The binder covered a surface of the phage-like element PBSX protein XkdF, from an uncultured Caudovirales phage, made up of an N-terminal strand and the helices and loops beside it.

Target sequence: MKIVEVTLDKKDIADIVHCAIEGGINYWGECRGYKWSEWYEPDPEKSYKTEHGEYNAEKLKELPDNYVYVQIKEDEDSVEPTRSPNTWVQIRKADIERGFALAFAKHPHLYQARDGEVDMDATGGEIIMQYAIFGELIYG

Starting sequence of the 66-residue minibinder: QDLPPDFSVKFTLRELLDLFEEAEREFGDEFGREVDAIANAPDESEQDKLVRKVELVAEFRRARGQ

The predicted pose of the binder on its target:
């Protein structure tokens, strides 16, 4: 049996969730329940809705493995008639790790290292969330 | 490094992406084409594709590290 597992540190998770929320998910869904103040240092020159300060390593390190980073719901108009709309899906570390592994396997060019960090945009982030929620890419 | 016939390996995200960035830099377009072929293979789970991509790095290193 052959197994490859991918683990994400809390900074990677925060970055993925931030990319997904800031533009990617709104194409097909809605986000709630994320709290920037639990992930970032305050920055008086930036809006927490559009920019963030430095990551707060101590706050991130203390988040439990079952912490809910974001809740995501599909827009009613996006759901196929033969399928019930999902309720607010809670997204945790394990969901994002699974979503990334699937997304990277299928879409490797969206996820590249640059200067020791993941180089992804809003599209890369929301695709991870589709795999996390649906196990497949539904919205293209 | 060679992978055993059965293996369990855990990567951080950074380790995984660095592995593939280094492989692309070292092995060039030939490696990239094979990564793309794995990504596009039909009738295969995404987890199996991930395993194959990791194995591909080991195979390229073995063939060129002799």
């Amino acid at each position: 049996m052959k197994i490859v597992e991918v683990t994400l540190d809390k900074k990677d998770i925060a970055d993925i969730v931030h990319c997904a929320i800031e533009g990617g998910i709104n194409y097909w869904g809605e986000c709630r329940g994320y709290k920037w103040s639990e992930w970032y240092e305050p920055d008086p020159e930036k809006s927490y809705k559009t920019e963030h300060g430095e990551y707060n390593a101590e706050k991130l390190k203390e988040l439990p493995d079952n912490y809910v980073y974001v809740q995501i719901k599909e827009d009613e108009d996006s759901v196929e008639p033969t399928r019930s709309p999902n309720t607010w899906v809670q997204i945790r570390k394990a969901d994002i790790e699974r979503g990334f592994a699937l997304a990277f396997a299928k879409h490797p060019h969206l996820y590249q290292a640059r200067d020791g960090e993941v180089d992804m945009d809003a599209t890369g982030g929301e695709i991870i969330m589709q795999y996390a929620i649906f196990g497949e890419l539904i919205y293209g | 490094q060679d992978l055993p016939p059965d293996f369990s390996v855990k990567f951080t995200l950074r380790e995984l992406l660095d592995l593939f960035e280094e492989a692309e830099r070292e092995f060039g377009d030939e490696f990239g084409r094979e990564v793309d072929a794995i990504a596009n293979a039909p009738d295969e789970s995404e987890q199996d594709k991930l395993v194959r991509k990791v194995e591909l790095v080991a195979e390229f290193r073995r063939a060129r590290g002799q």

All structures and outcomes here were computed, so every statement about binding is a prediction from a modelled interface, not a measurement.

At the start, the binder's strand paired with the target's through backbone hydrogen bonds from binder Phe7, Val9 and Phe11. The binder's first helix lay against target Phe100, Phe104 and Val118, its second met target Pro108 and His109, and its third stretched from target Leu102 to target Lys2. Each trial altered the parent sequence, meaning the best design so far, and was compared with it. Substitutions always refer to the binder.

## Trial 1: F7E+E21D

Binder Phe7 paired with the backbone of target Met1 and Ile3 and rested against target Lys2 and Val4, while binder Glu21 grazed target Ala113. F7E+E21D was predicted to weaken binding and was dropped. Glu7 lost the backbone pairing, and Asp21 had no stable contact. Fraying of the paired strands was a plausible cause, although neither substitution was tested alone.

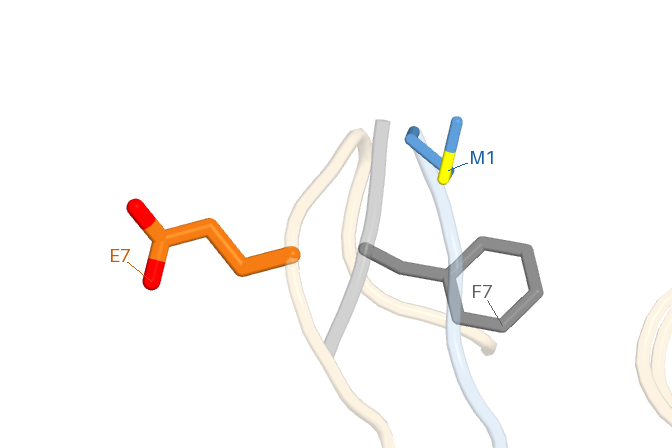
F7E near target Met1, with the old binder laid onto the new pose, the old side chain gray, the new one orange and the target residue blue. Here and below, any dashes link polar atoms that lie close in one sampled model; the description keeps to bonds found in a majority of the models.

## Trial 2: A39S+L50V

In the binder's second helix, Ala39 touched target Pro108; in its third, Leu50 lay against target Val4, Ala101 and Phe104. A39S+L50V ranked worse. Ser39 only brushed target Pro108, and Val50 met target Val4 and Ala105 but no longer Ala101 or Phe104. A more polar residue at one site and a shorter one at the other probably loosened the nonpolar packing.

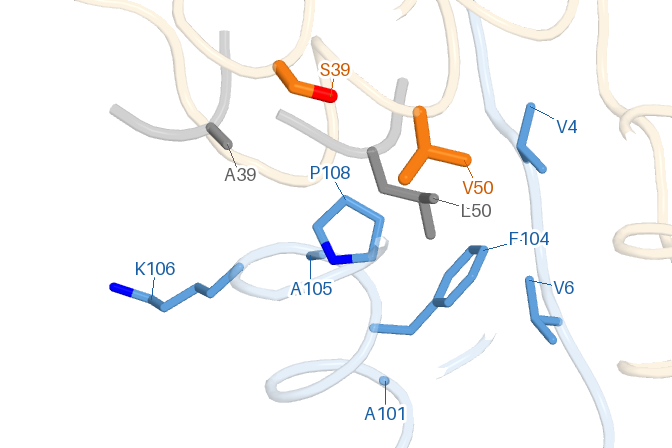
L50V and A39S with target Val4, Ala101, Phe104, Ala105 and Pro108.

## Trial 3: P5D+L16F

Pro5, in a binder loop, made marginal contact with target Lys2, and Leu16, in the first helix, touched target Val6 and Phe104. Predicted affinity decreased with P5D+L16F. Both new residues kept the same partners, so their contacts did not explain the result, though binder Asp6 and Lys10 lost some packing along the target strand.

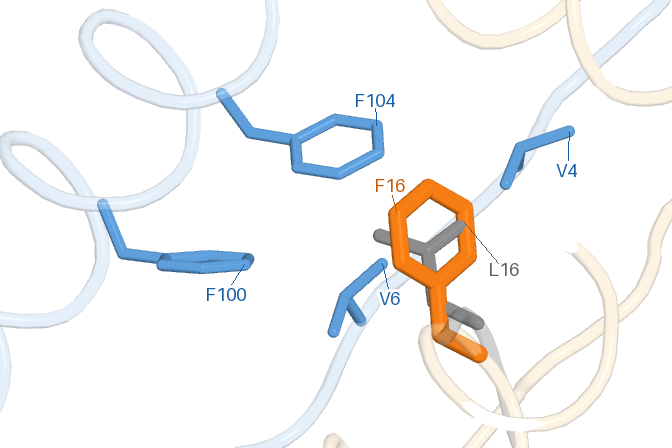
L16F among target Val4, Val6, Phe100 and Phe104.

## Trial 4: F11R

Phe11, in the binder's strand, leaned on target Val4 and formed backbone hydrogen bonds with target Glu5 and Thr7. The F11R variant was predicted to bind far worse. It could not be placed reliably on the target, leaving no trustworthy contacts from which to infer a cause.

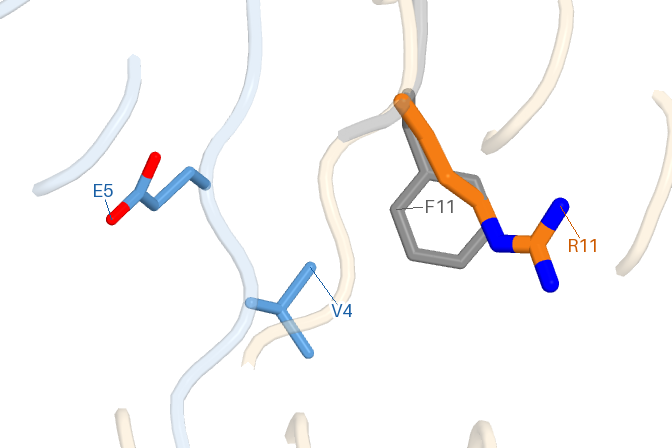
F11R beside target Val4 and Glu5.

## Trial 5: E46L

Glu46, in the binder's third helix, lay against target Leu102 and Lys106. E46L was predicted to strengthen binding and entered the parent sequence. Leu46 kept both partners and added target Tyr131. The glutamate had formed no salt bridge with the lysine, so this site probably acted as a nonpolar patch, in which the lysine's hydrocarbon stem and the tyrosine ring suited leucine better than a charged group.

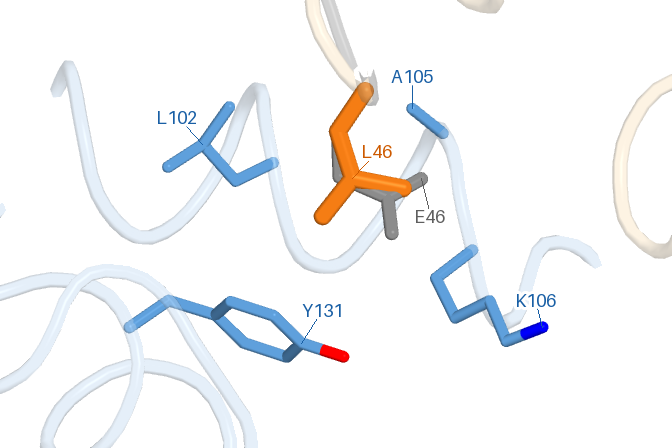
E46L with target Leu102, Ala105, Lys106 and Tyr131.

## Trial 6: L13A+D48E

Leu13, in the binder's first helix, contacted target Leu8, Asp12, Phe100 and Val118, whereas binder Asp48 had no lasting target contact. L13A+D48E ranked about the same and was not kept. Ala13 retained a backbone bond to target Thr7 but lost target Asp12 and Val118, and Glu48 stayed off the interface. New contacts from binder Leu17 and Glu21 may have compensated.

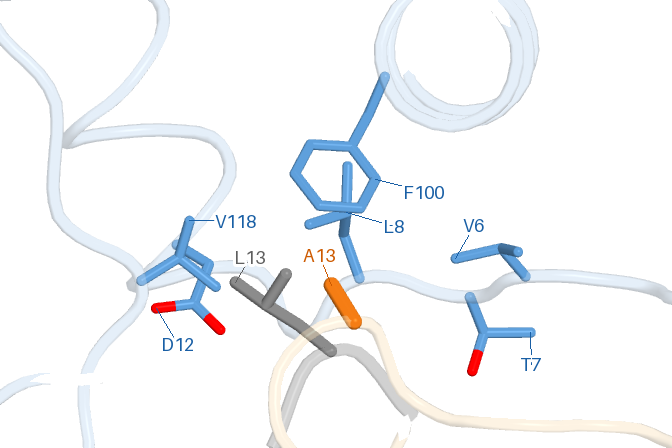
L13A with target Thr7, Leu8, Asp12, Phe100 and Val118.

## Trial 7: D36G+E55A

Binder Asp36, in the second helix, hydrogen-bonded to target His109, and Glu55, in the third, formed a salt bridge with target Lys2. D36G+E55A was expected to reduce affinity. Neither replacement held a contact with the target. Losing either polar interaction could have been responsible, as could glycine's tendency to destabilize helices.

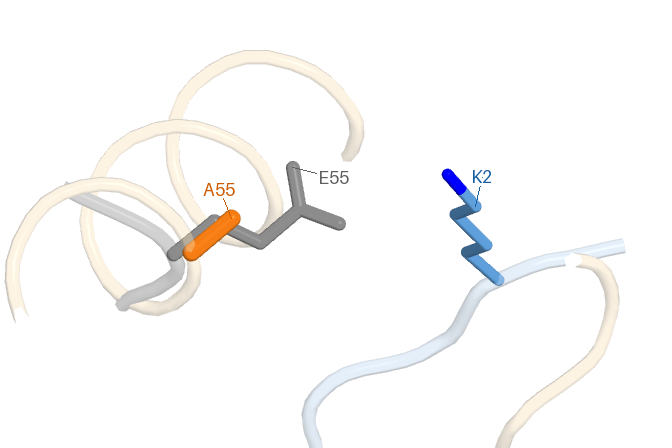
E55A beside target Lys2.

## Trial 8: L13H+E21N

Binder Leu13 sat among target Leu8, Asp12, Phe100 and Val118, and binder Glu21 now rested on target Ala113. With L13H+E21N, the design ranked worse. His13 kept those neighbours and added a hydrogen bond to target Asp12, while Asn21 only skimmed target Ala113. The new bond perhaps failed to offset the looser contact or the cost of placing a polar ring in largely nonpolar surroundings.

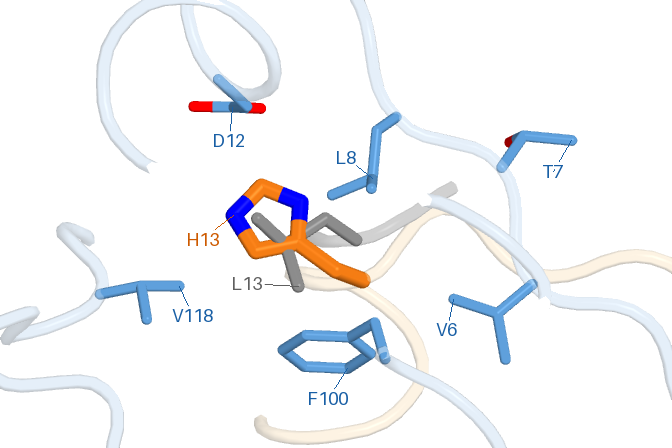
L13H among target Leu8, Asp12, Phe100 and Val118.

## Trial 9: L50I

In the parent sequence, Leu50 bridged target Val4 and Phe104. Predicted affinity decreased sharply with L50I. Ile50 touched only target Val4, and binder Val35 lost contact with target Pro108. Isoleucine is the same size as leucine but, like the valine tried earlier, branches next to the backbone. Both lost target Phe104, suggesting that leucine's shape let it span the target's strand and helix.

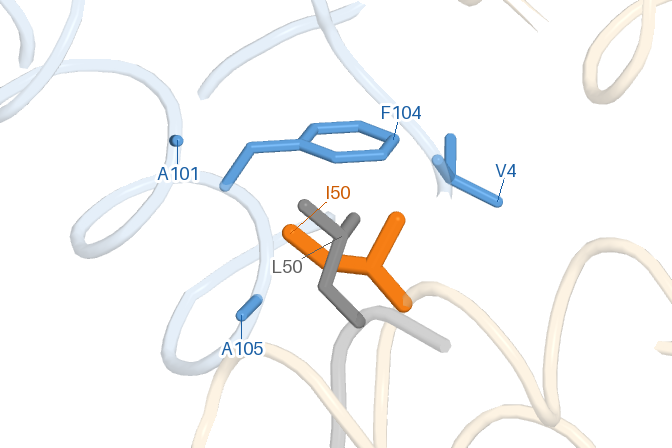
L50I with target Val4, Ala101, Phe104 and Ala105.

## Trial 10: F20H+K53Q

Binder Phe20, in the first helix, lay against target Phe104, whose backbone accepted a hydrogen bond from Lys53 in the binder's third helix. F20H+K53Q was expected to enhance affinity, and both substitutions were carried forward. His20 preserved the contact with target Phe104, while Gln53 bonded to the backbone of target Ala105. Removing a positive charge in the region of target Lys106 may have helped, but the two contributions could not be separated.

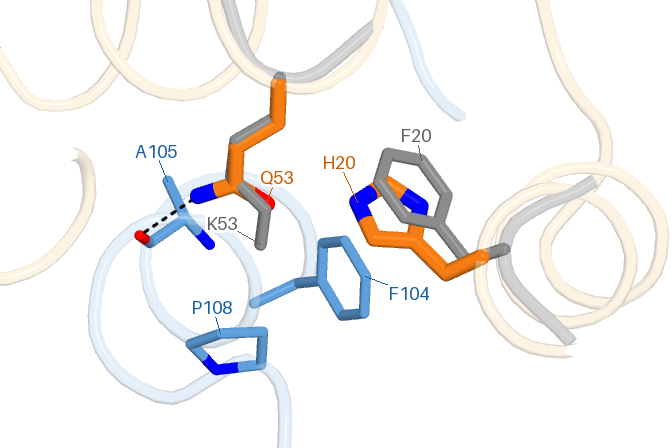
K53Q and F20H with target Phe104, Ala105 and Pro108.

## Trial 11: L46V

Binder Leu46 covered target Leu102, Lys106 and Tyr131. L46V was predicted to weaken binding. Val46 touched target Leu102 and Ala105 but missed Lys106 and Tyr131, and binder Ala39, Leu50 and Gln53 each lost an interaction. The patch apparently called for reach as well as nonpolar character.

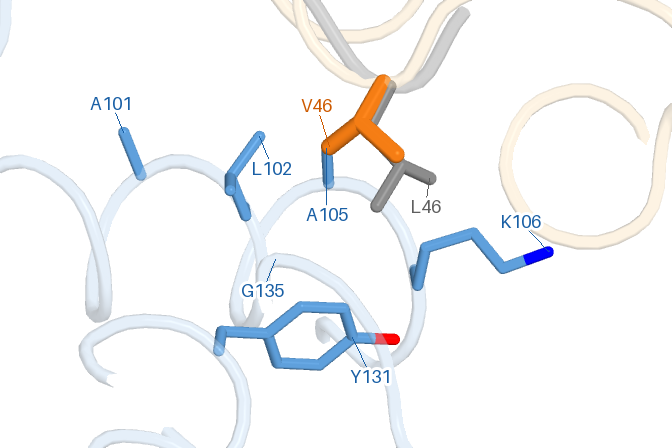
L46V with target Leu102, Ala105, Lys106 and Tyr131.

## Trial 12: A39V+V51T

Binder Ala39 touched target Lys106 and Pro108, and Val51, in the third helix, lay across target Lys2, Ile3 and Val4. A39V+V51T left predicted affinity about unchanged, so the parent sequence stayed. Val39 kept alanine's contacts, while Thr51 lost target Ile3. Changes elsewhere may have balanced out: binder His20 reached target Pro108, for example, as binder Glu55 lost its salt bridge.

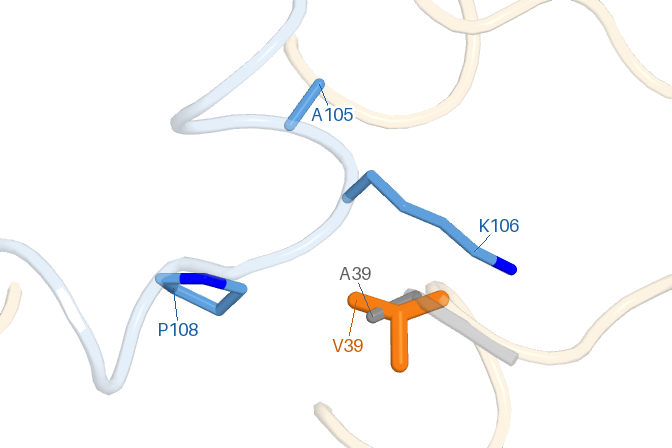
A39V beside target Ala105, Lys106 and Pro108.

## Trial 13: A39V+Q47P

Binder Ala39 again began against target Lys106 and Pro108, while Gln47, early in the third helix, scarcely reached target Leu102. The A39V+Q47P variant was predicted to bind better and became the parent sequence. Val39 kept the same partners, and Pro47 settled against target Leu102. Proline offers a compact nonpolar ring and is often tolerated near the start of a helix. Comparison with the preceding trial suggested a role for it, but neither substitution was isolated.

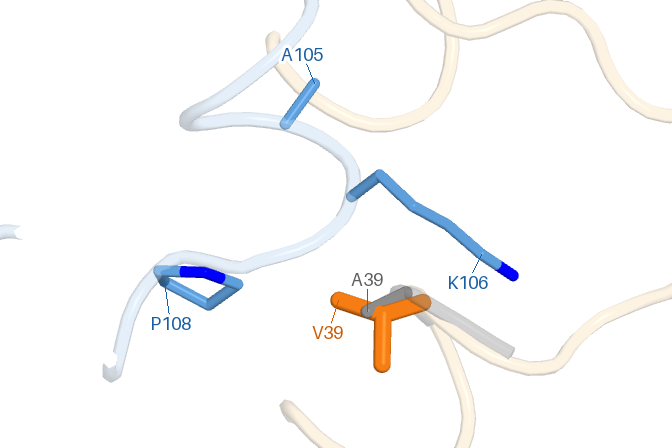
A39V with target Ala105, Lys106 and Pro108.

## Trial 14: D6Y+K10L

Asp6, in a binder loop, hydrogen-bonded to the backbone of target Met1, and Lys10, in the binder's strand, touched target Glu5. D6Y+K10L ranked about level with the parent sequence and was set aside. Tyr6 still touched target Met1 but lost the bond, while Leu10 spread over target Glu5, Val6 and Thr7. Added packing may have offset lost hydrogen bonding.

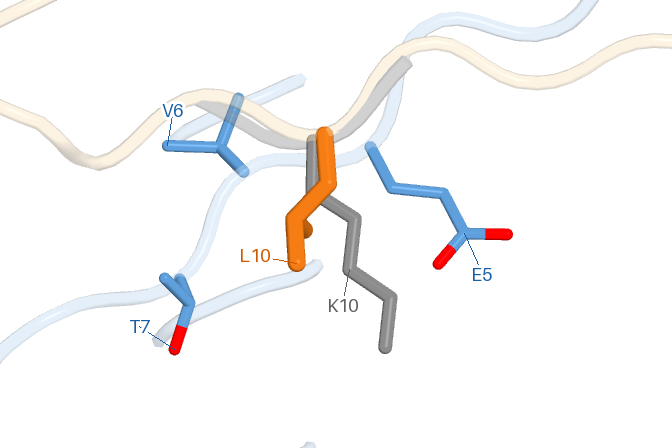
K10L alongside target Glu5, Val6 and Thr7.

## Trial 15: L16Q+E55P

Binder Leu16 rested on target Phe104, and binder Glu55 paired with the charge of target Lys2. L16Q+E55P was expected to reduce affinity greatly, and no dependable bound arrangement emerged. Glutamine put a polar group at a nonpolar contact, while proline removed the charge and, this far into the third helix, could have broken it. Either might have been enough.

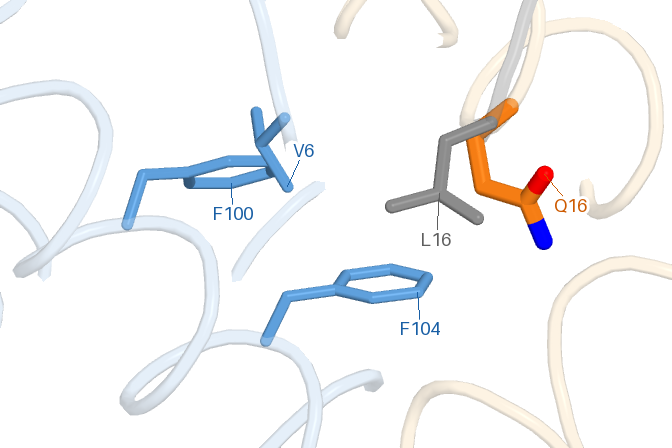
L16Q with target Val6, Phe100 and Phe104.

## Trial 16: F11K

Binder Phe11 still touched target Val4 and paired with the backbone of target Glu5 and Thr7. F11K made little difference to predicted affinity and was not adopted. The new lysine preserved that packing and pairing, and binder Arg14 gained a salt bridge with target Asp12 while nearing the like charge of target Lys11. An aromatic ring therefore seemed dispensable here. Positive charge alone could not explain the F11R result, which came from a different parent sequence.

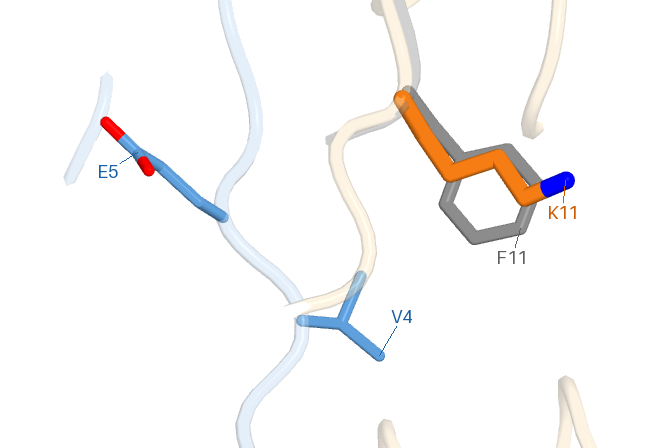
F11K beside target Val4 and Glu5.

## Trial 17: D6S+S8H

Binder Asp6 bonded to the backbone of target Met1, and Ser8, in the binder's strand, lightly touched target Ile3. D6S+S8H was predicted to bind about as well as the parent sequence, which was retained. Ser6 lost the hydrogen bond, while His8 lay against target Ile3 and bonded to target Glu5, possibly an even exchange.

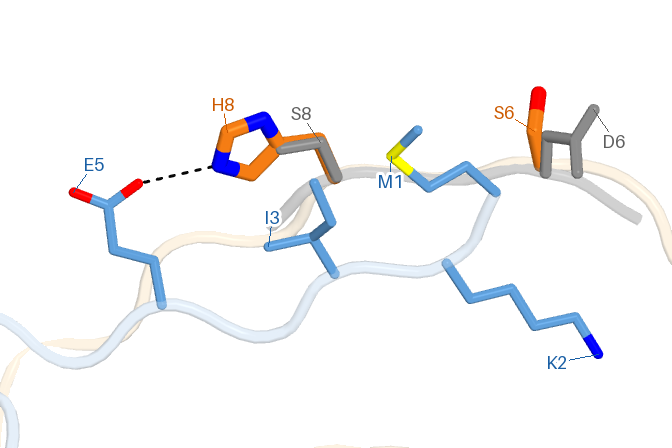
D6S and S8H with target Met1, Lys2, Ile3 and Glu5.

## The resulting design

The best design overall carried F20H+A39V+E46L+Q47P+K53Q. It ranked far better than the starting sequence, and its interface was modelled with confidence.

Final sequence: QDLPPDFSVKFTLRELLDLHEEAEREFGDEFGREVDAIVNAPDESLPDKLVRQVELVAEFRRARGQ

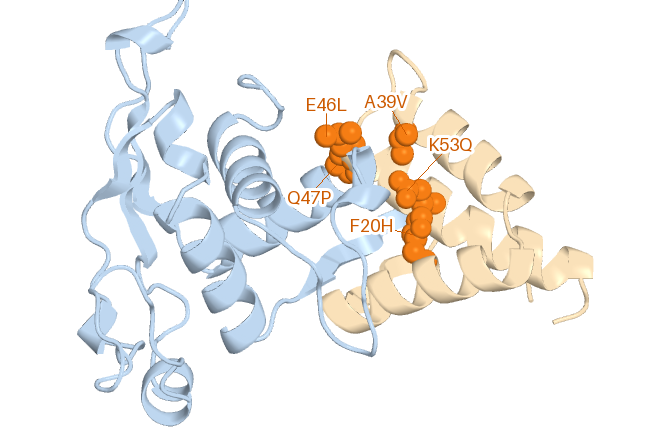
The whole final complex, with the target pale blue, the binder pale orange and side chains that differ from the start as orange spheres.

The predictions favored a binder whose backbone, at positions 7, 9, 11 and 13, paired with the target's N-terminal strand. Several side chains along this stretch could vary: position 11 accepted lysine, and paired substitutions involving positions 6, 8 and 10, or alanine at 13, made little difference.

On the binder's helices, the predictions favored nonpolar side chains of the proper reach and shape. The clearest cases were Leu46, against target Leu102, Lys106 and Tyr131, and Leu50, between target Val4 and Phe104. Binder Leu13, Leu16 and Leu17 covered the patch around target Phe100 and Phe104, and binder Val51 and Val54 lay over target Val4. A histidine ring at 20 with a neutral hydrogen-bonding glutamine at 53 was favored as a pair, as were the compact Val39 and Pro47.

The single substitutions to avoid, by these predictions, were valine at 46, isoleucine at 50 and arginine at 11. Paired substitutions argued less directly against an acid at 7, histidine at 13, phenylalanine or glutamine at 16, valine at 50, proline at 55, and removing the acidic side chains at 36 and 55 together.